# Residue replacements in a minibinder against PTS glucose transporter subunit IIA

The binder covers a surface of strands, loops and short helical segments on PTS glucose transporter subunit IIA from Bacillota, where nonpolar side chains lie among acidic and polar ones. The binder has 75 residues and meets this surface with three helices. All structures are computed, and every statement about binding is a prediction from a modelled interface, not a measurement.

Target sequence: MLNFFNKKIDKNLYAPVSGHCVSLESVNDPVFSSKMMGDGFAIKPQETIISAPCDGTISMIFDTKHAFGIKAKDGKEILVHIGIDTVNLKGQGFEAMKSVNEKVKVGDPVVKVDLALIEKTHDSTVMVVVTNGDDASGEKRLDQEVESKDLIMSFK

Starting binder sequence: MDEEDIERVKIIILSVFRKELMKKNDEEEVVEKLKHLEAMMNDPEFFLLVVQGFKKRGKGLGDEDKKLFDEFLKQ

Here is the predicted structure of the unmutated complex.
Amino acid sequence: MLNFFNKKIDKNLYAPVSGHCVSLESVNDPVFSSKMMGDGFAIKPQETIISAPCDGTISMIFDTKHAFGIKAKDGKEILVHIGIDTVNLKGQGFEAMKSVNEKVKVGDPVVKVDLALIEKTHDSTVMVVVTNGDDASGEKRLDQEVESKDLIMSFK
Amino acid sequence: MDEEDIERVKIIILSVFRKELMKKNDEEEVVEKLKHLEAMMNDPEFFLLVVQGFKKRGKGLGDEDKKLFDEFLKQ
Repeated sequence: MLNFFNKKIDKNLYAPVSGHCVSLESVNDPVFSSKMMGDGFAIKPQETIISAPCDGTISMIFDTKHAFGIKAKDGKEILVHIGIDTVNLKGQGFEAMKSVNEKVKVGDPVVKVDLALIEKTHDSTVMVVVTNGDDASGEKRLDQEVESKDLIMSFK
Repeated sequence: MDEEDIERVKIIILSVFRKELMKKNDEEEVVEKLKHLEAMMNDPEFFLLVVQGFKKRGKGLGDEDKKLFDEFLKQ
């Protein structure tokens, strides 16, 4: 039997990396913890591949590779920001595995990180935010261990 | 938009975040975090995202500041 892709639009956001999932409000970065960039979640990562948290198209990758954007199929614009103040690493410890305009599915590798190098000087927490939406989230799977591709955040 | 307007937008953003940071951090930590935010705003793509977020979600922005942000985003 052929497995067709699911035609219904999945609005959910999935873990881009295995680790300890926490609220955005708990992150020690005011740009994210204030939700000025949007609502979302954060993960203290335990693995080195940061993957796509939704199906969509890569809309941006920062020159230093510490953050990337995805335009989701439902129209949400998702920013994934890897670590706190990690722009100051000037690209050290980050390797892009995708290009702008590439299509991705949940779990597809986007950035590989050298977690040990990053954690010597920086908080490695990964933040996932919806930058263009004010929709109330449904449930969030927070304050627990999660695995890559676990459902973290739903929308009603 | 001229350089003076860009700097005014940055100053407004930094002022708002300074107030929020002072609620949870000591002064040395606040200074360090503001330096990092300022450095990130030198990236035009990130600066645009921050301005968009402030226009949409900024607390304490007066009507004149919101208009300045709107004018910035039209360019």

Each step makes one or more replacements in the best design so far, which is initially the starting binder.

Step 1. The replacement is phenylalanine 17 to leucine, in the first helix, where the ring rests on target Pro30, Val31 and Met36. The modelled interaction is about unchanged, and Phe17 stays. Leucine only grazes target Pro30, Val31 and Ser34, but a new contact between binder Phe46 and target His81 may compensate.

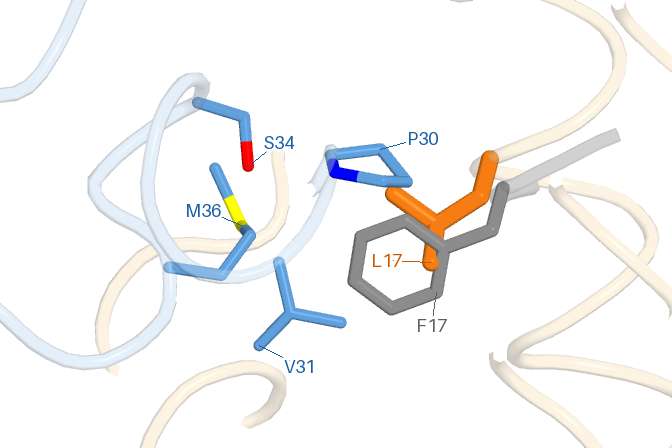
Binder phenylalanine 17 (gray) to leucine (orange) is shown with target Pro30, Val31, Ser34 and Met36 (blue). These views use one predicted model apiece and draw its polar contacts as dashes; the text follows the consensus of the predictions, so the two can differ.

Step 2. Phenylalanine 17 to tyrosine accompanies two third-helix replacements, phenylalanine 46 to valine and leucine 49 to isoleucine. Phe46 touches target Val31 and Phe62, and Leu49 touches target Met37 and Met60. The modelled interaction gets weaker, and the set is dropped. No reliable pose emerges; lost nonpolar packing is a plausible cause, but no single replacement can be blamed.

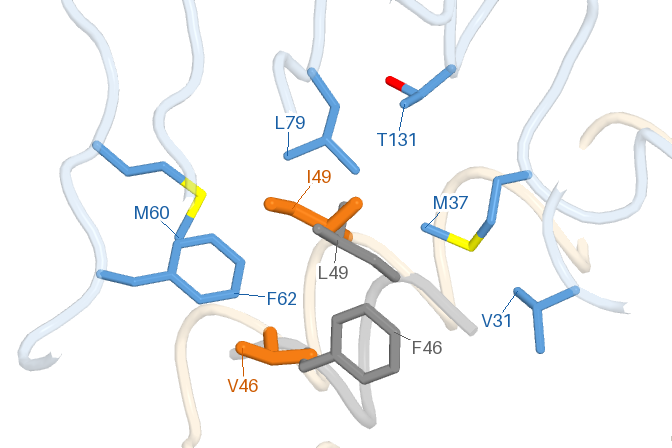
Binder leucine 49 to isoleucine and phenylalanine 46 to valine appear with target Val31, Met37, Met60 and Phe62.

Step 3. Phenylalanine 17 to isoleucine is paired with arginine 57 to phenylalanine. Arg57, in the third helix, hydrogen-bonds to the target backbone at Met36 and Thr131 and lies against Met36 and Gly38. The pair is predicted to weaken binding and is discarded. The binder's placement is uncertain, though a phenyl ring could not supply those bonds.

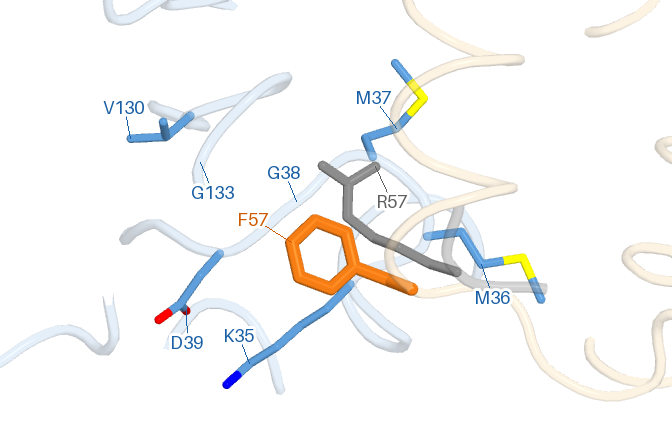
Binder arginine 57 to phenylalanine is shown with target Met36, Met37 and Gly38.

Step 4. Methionine 40 to leucine alters a second-helix residue that brushes target His81, while arginine 57 to serine shortens the side chain bonded to the target backbone. Predicted binding weakens, and neither is kept. The model finds no convincing arrangement, perhaps because serine cannot reach that backbone.

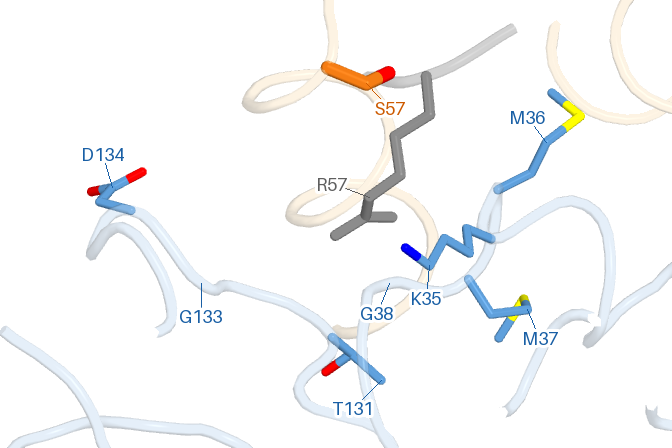
Binder arginine 57 to serine is shown with target Met36, Gly38 and Thr131.

Step 5. Aspartate 43 to serine, at a loop position lightly touching target Phe62, comes with arginine 57 to isoleucine. The result is a weaker modelled interaction, and both are dropped. Without a dependable pose, the loss of arginine's hydrogen-bond donors is only a possible explanation.

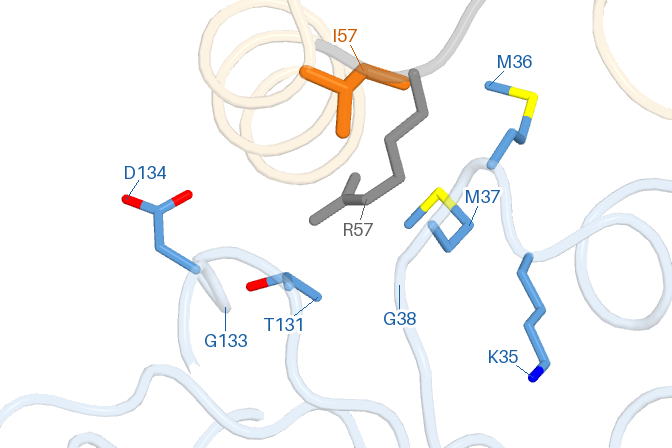
Binder arginine 57 to isoleucine is shown with target Met36, Gly38 and Thr131.

Step 6. The third helix receives phenylalanine 46 to tyrosine, glycine 53 to glutamate and lysine 56 to leucine. Gly53 just reaches target Met36, and Lys56 hydrogen-bonds to the backbone of target Asn132. Together they are predicted to weaken binding, and none is retained. The pose is unresolved, and the effects of the added hydroxyl, added acid and lost amine cannot be separated.

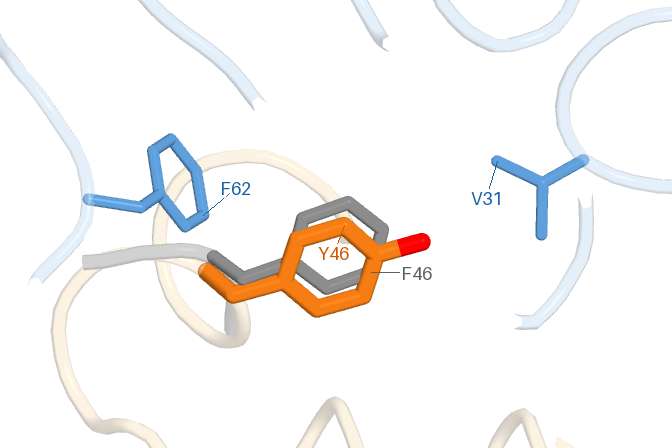
Binder phenylalanine 46 to tyrosine is overlaid on the earlier pose beside target Val31 and Phe62.

Step 7. Arginine 57 to leucine alone changes the residue bonded to target Met36 and Thr131. The modelled interaction gets weaker, so Arg57 remains. The variant has no trustworthy pose, but the isolated replacement suggests that a long hydrogen-bond donor matters here, consistent with steps 3 to 5.

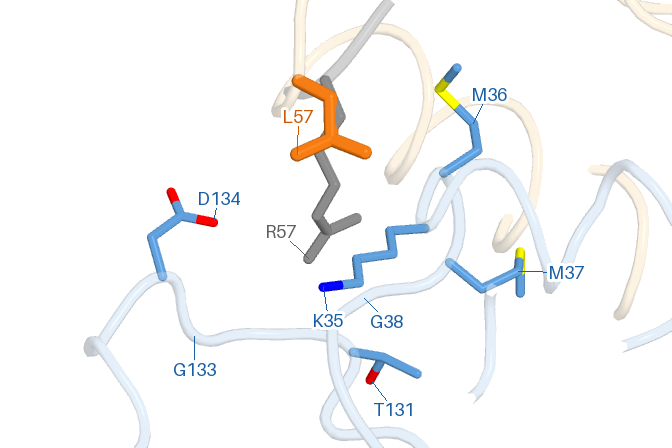
Binder arginine 57 to leucine is overlaid on the earlier pose beside target Met36, Gly38 and Thr131.

Step 8. Glycine 53 to valine adds a side chain where the binder only skims target Met36. The modelled interaction gets much stronger, and this becomes the best design so far. Val53 sits against target Met37 and Thr131, probably filling empty space. Elsewhere, binder His36 trades packing on target Asp85 for contacts with Asp29 and Pro30, binder Met40 meets target Val31, and binder Arg57 releases target Met36.

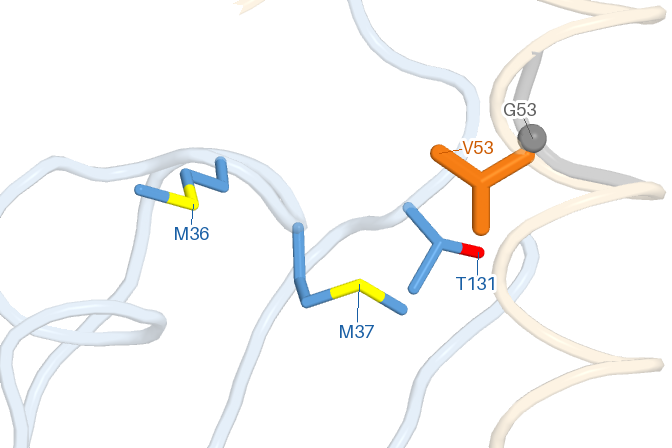
Binder glycine 53 to valine appears with target Met36, Met37 and Thr131, the old binder overlaid on the new pose.

Step 9. The replacement is glutamate 45 to valine, in the third helix. Glu45 lies against target Phe62 and Asp63 and hydrogen-bonds to the Asp63 backbone, despite their like charges. The change is predicted to weaken binding greatly and is dropped. Valine keeps only the Phe62 contact, suggesting that the reach to Asp63 and its backbone is important.

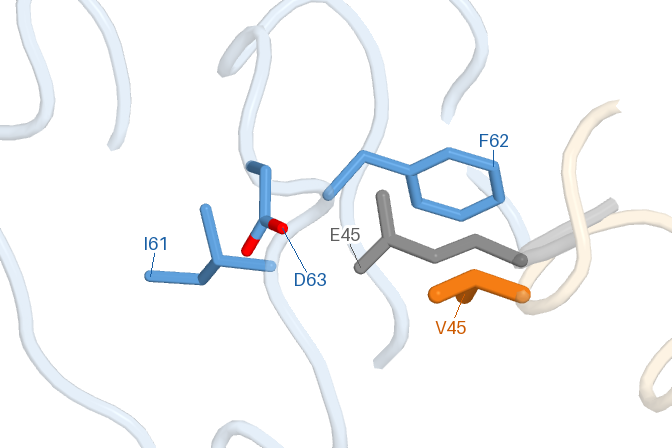
Binder glutamate 45 to valine is shown with target Ile61, Phe62 and Asp63.

Step 10. Glutamate 45 to glutamine joins valine 50 to isoleucine and phenylalanine 54 to leucine in the same helix. Val50 touches target Met37, while Phe54 has no consistent partner. The modelled interaction gets stronger, and all three are carried forward. Ile50 still touches Met37, Leu54 grazes target Met36, and binder Arg57 regains its Met36 bond. Gln45 keeps the bond to target Asp63 without charge repulsion, a likely benefit that this step does not isolate.

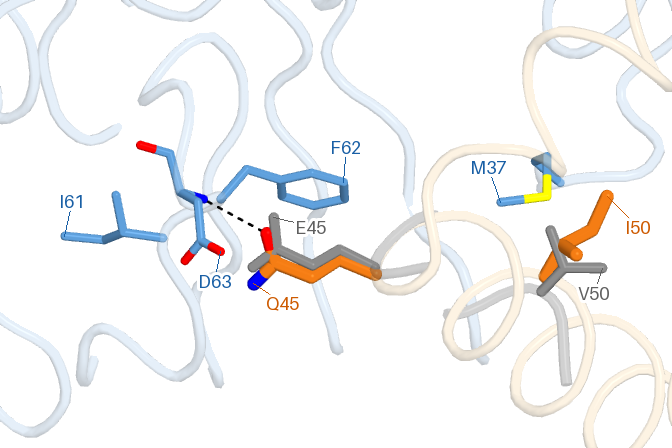
Binder glutamate 45 to glutamine and valine 50 to isoleucine appear with target Met37, Phe62 and Asp63.

Step 11. The replacements are leucine 49 to phenylalanine, lysine 56 to serine and, in a loop, lysine 59 to valine. Leu49 now contacts target Met37, Met60, Phe62 and Leu79, and the lysines form salt bridges with target Glu77 and Asp135, respectively. Predicted binding weakens, and the set is discarded. Phe49 keeps leucine's partners, so the lost salt bridges are the likelier cause.

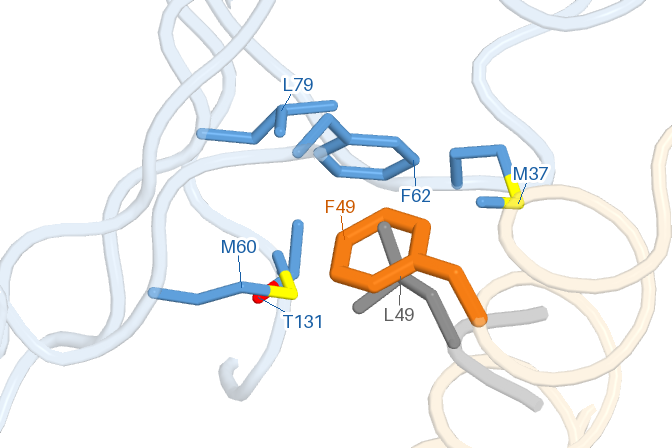
Binder leucine 49 to phenylalanine is shown with target Met37, Met60, Phe62 and Leu79.

Step 12. Methionine 40 to aspartate changes a residue resting on target Val31. It is predicted to strengthen binding and is kept. Asp40 still touches Val31 but lies near the like charges of target Asp29 and Asp85, so its own contacts do not explain the gain. New packing of binder Phe17 and Leu21 on target Pro30 may contribute.

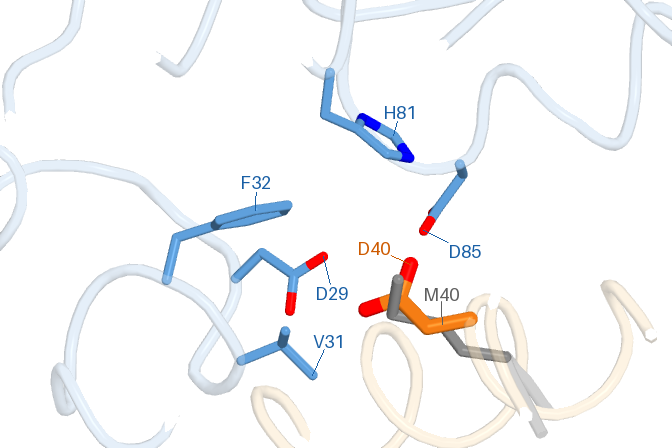
Binder methionine 40 to aspartate is shown with target Asp29, Val31 and Asp85.

Step 13. Leucine 21 to asparagine, in the first helix, accompanies phenylalanine 46 to aspartate. Leu21 touches target Pro30, and Phe46 sits among target Val31, Phe32, Phe62, Leu79 and His81. The modelled interaction gets far weaker, and both are dropped. No reliable pose remains; a charge in that largely nonpolar pocket is probably costly, although Asn21 may share the blame.

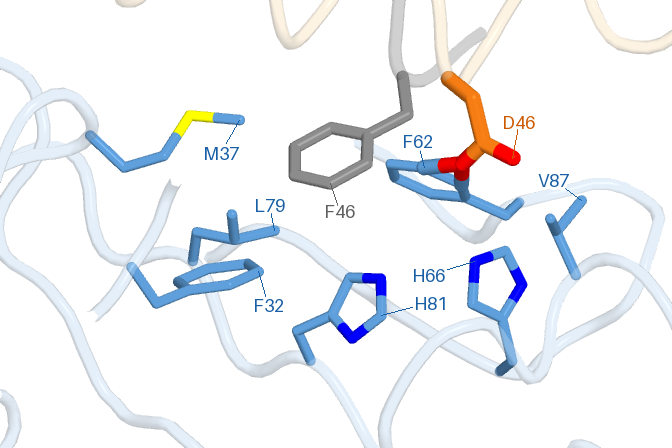
Binder phenylalanine 46 to aspartate is shown with target Phe32, Phe62, Leu79 and His81.

Step 14. Lysine 56 to arginine alters a side chain that now only brushes target Glu77 and Asn132. Predicted binding holds about level, and Lys56 stays. Arginine forms a salt bridge with Glu77, touches Asn132 and hydrogen-bonds to target Thr131, gains possibly offset by the cost of removing water from these polar groups.

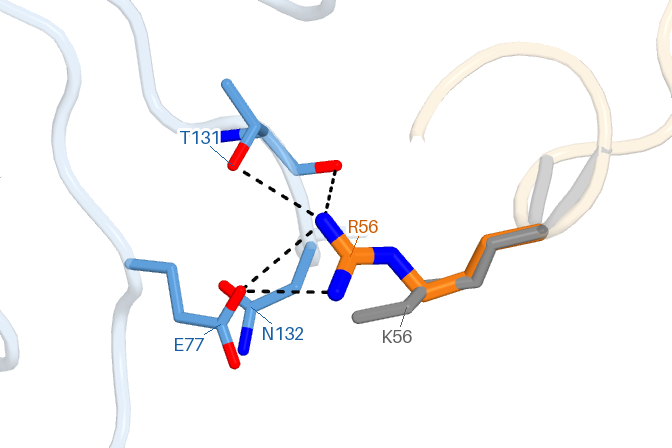
Binder lysine 56 to arginine is shown with target Glu77, Thr131 and Asn132.

Step 15. The second helix receives histidine 36 to glutamine and leucine 37 to valine. His36 hydrogen-bonds to target Asn28 and Asp85 and touches Asp29 and Ile84, while Leu37 touches target Val31. The modelled interaction gets stronger, and both enter the best design so far. Gln36 keeps the Asp85 bond, both new residues reach target Pro30, and binder Ile50 gains target Val31. A closer fit around Pro30 and Val31 may be responsible.

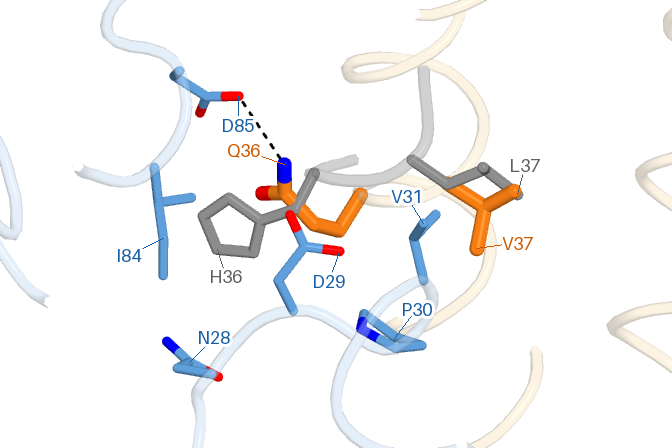
Binder histidine 36 to glutamine and leucine 37 to valine appear with target Asp29, Pro30, Val31 and Asp85.

Step 16. Glutamine 36 to valine changes the residue that bonds to target Asp85 and lies against Asp29 and Pro30. The modelled interaction scarcely changes, so Gln36 remains. Valine preserves the packing without the hydrogen bond, which suggests that this bond adds little.

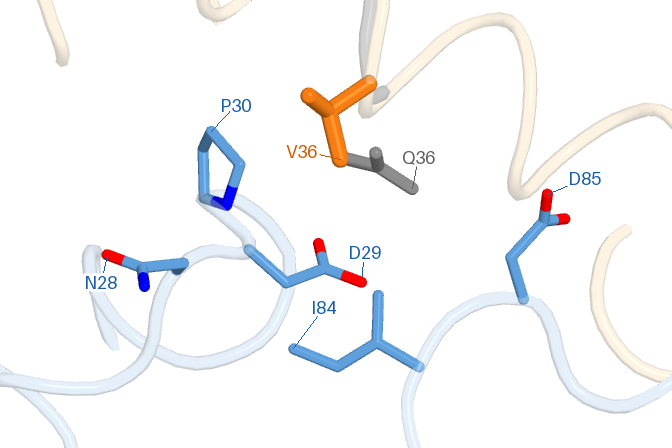
Binder glutamine 36 to valine is shown with target Asp29, Pro30 and Asp85.

Step 17. Phenylalanine 17 to leucine is combined with phenylalanine 46 to lysine. Phe17 touches target Val31 and Met36, and Phe46 touches target Val31, Phe32, Phe62 and His81. The pair is predicted to weaken binding sharply and is discarded. Leu17 keeps only Met36, and Lys46 trades the pocket contacts for a salt bridge with target Asp29. Because Leu17 is about neutral in the starting design, losing the ring at position 46 is the likelier cause.

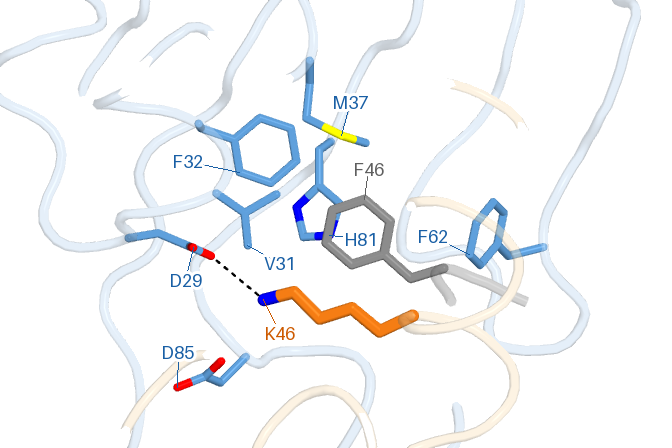
Binder phenylalanine 46 to lysine is shown with target Asp29, Val31, Phe32, Phe62 and His81.

Step 18. The replacements are phenylalanine 17 to isoleucine, glutamine 36 to asparagine and valine 37 to phenylalanine. The old residues together contact target Asp29, Pro30, Val31, Met36 and Asp85. The modelled interaction gets much weaker, and none is kept. The binder shifts, with Ile17 on target Met36, Asn36 bonded to target Asp85 and Asn88, and Phe37 on target Val31 alone. The bulky ring may force the movement, but it is not tested separately.

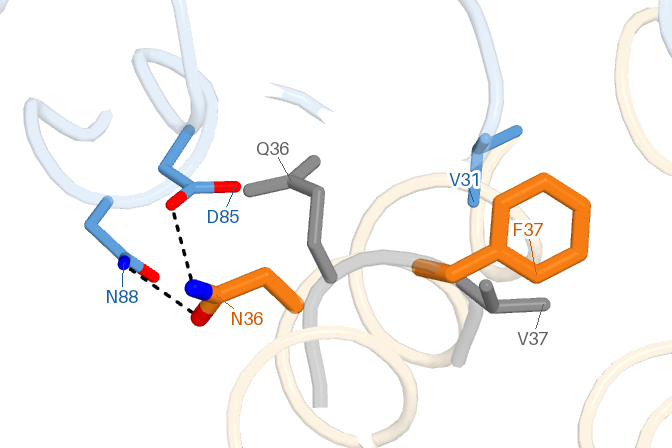
Binder glutamine 36 to asparagine and valine 37 to phenylalanine appear with target Val31, Asp85 and Asn88, the old binder overlaid on the new pose.

The best design overall comes from step 15 and carries Gln36, Val37, Asp40, Gln45, Ile50, Val53 and Leu54. Its interface is modelled with confidence, and its predicted binding is much stronger than that of the starting binder.

Final binder sequence: MDEEDIERVKIIILSVFRKELMKKNDEEEVVEKLKQVEADMNDPQFFLLIVQVLKKRGKGLGDEDKKLFDEFLKQ

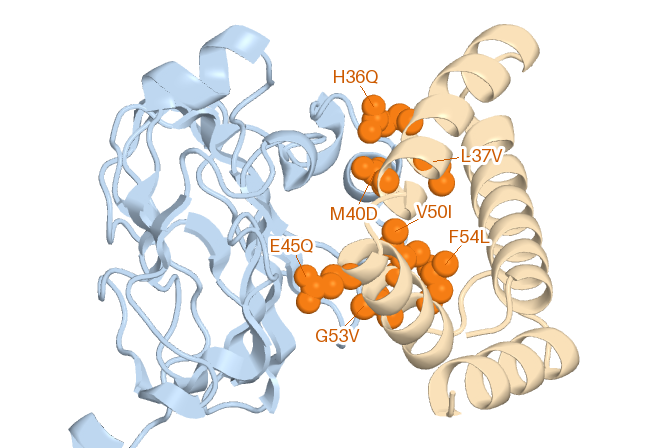
The final complex shows the target in pale blue and the binder in pale orange, with side chains that differ from the start as orange spheres.

The predictions favor a nonpolar core on the binder's third helix. An aromatic ring at position 46 fits among target Val31, Phe32, Phe62 and His81, aliphatic residues at 49 and 50 extend the patch, and a compact nonpolar residue at 53 meets target Met37 and Thr131, the largest isolated gain. Binder Phe17, Leu21 and Val37 cover the neighboring surface at target Pro30, Val31 and Met36, and packing seems to matter more than hydrogen bonding at binder position 36.

Around this core, the predictions favor side chains that hydrogen-bond to the target backbone: arginine at binder position 57 and a long polar residue such as glutamine at 45. Lysine and arginine serve about equally at 56, and aspartate is preferred to methionine at 40 for unclear reasons. They argue against a charge at 46, glycine at 53, valine at 45 and removal of Arg57. Less certainly, because the evidence comes from combined replacements, they also disfavor a bulky ring at 37 and the joint loss of Lys56 and Lys59.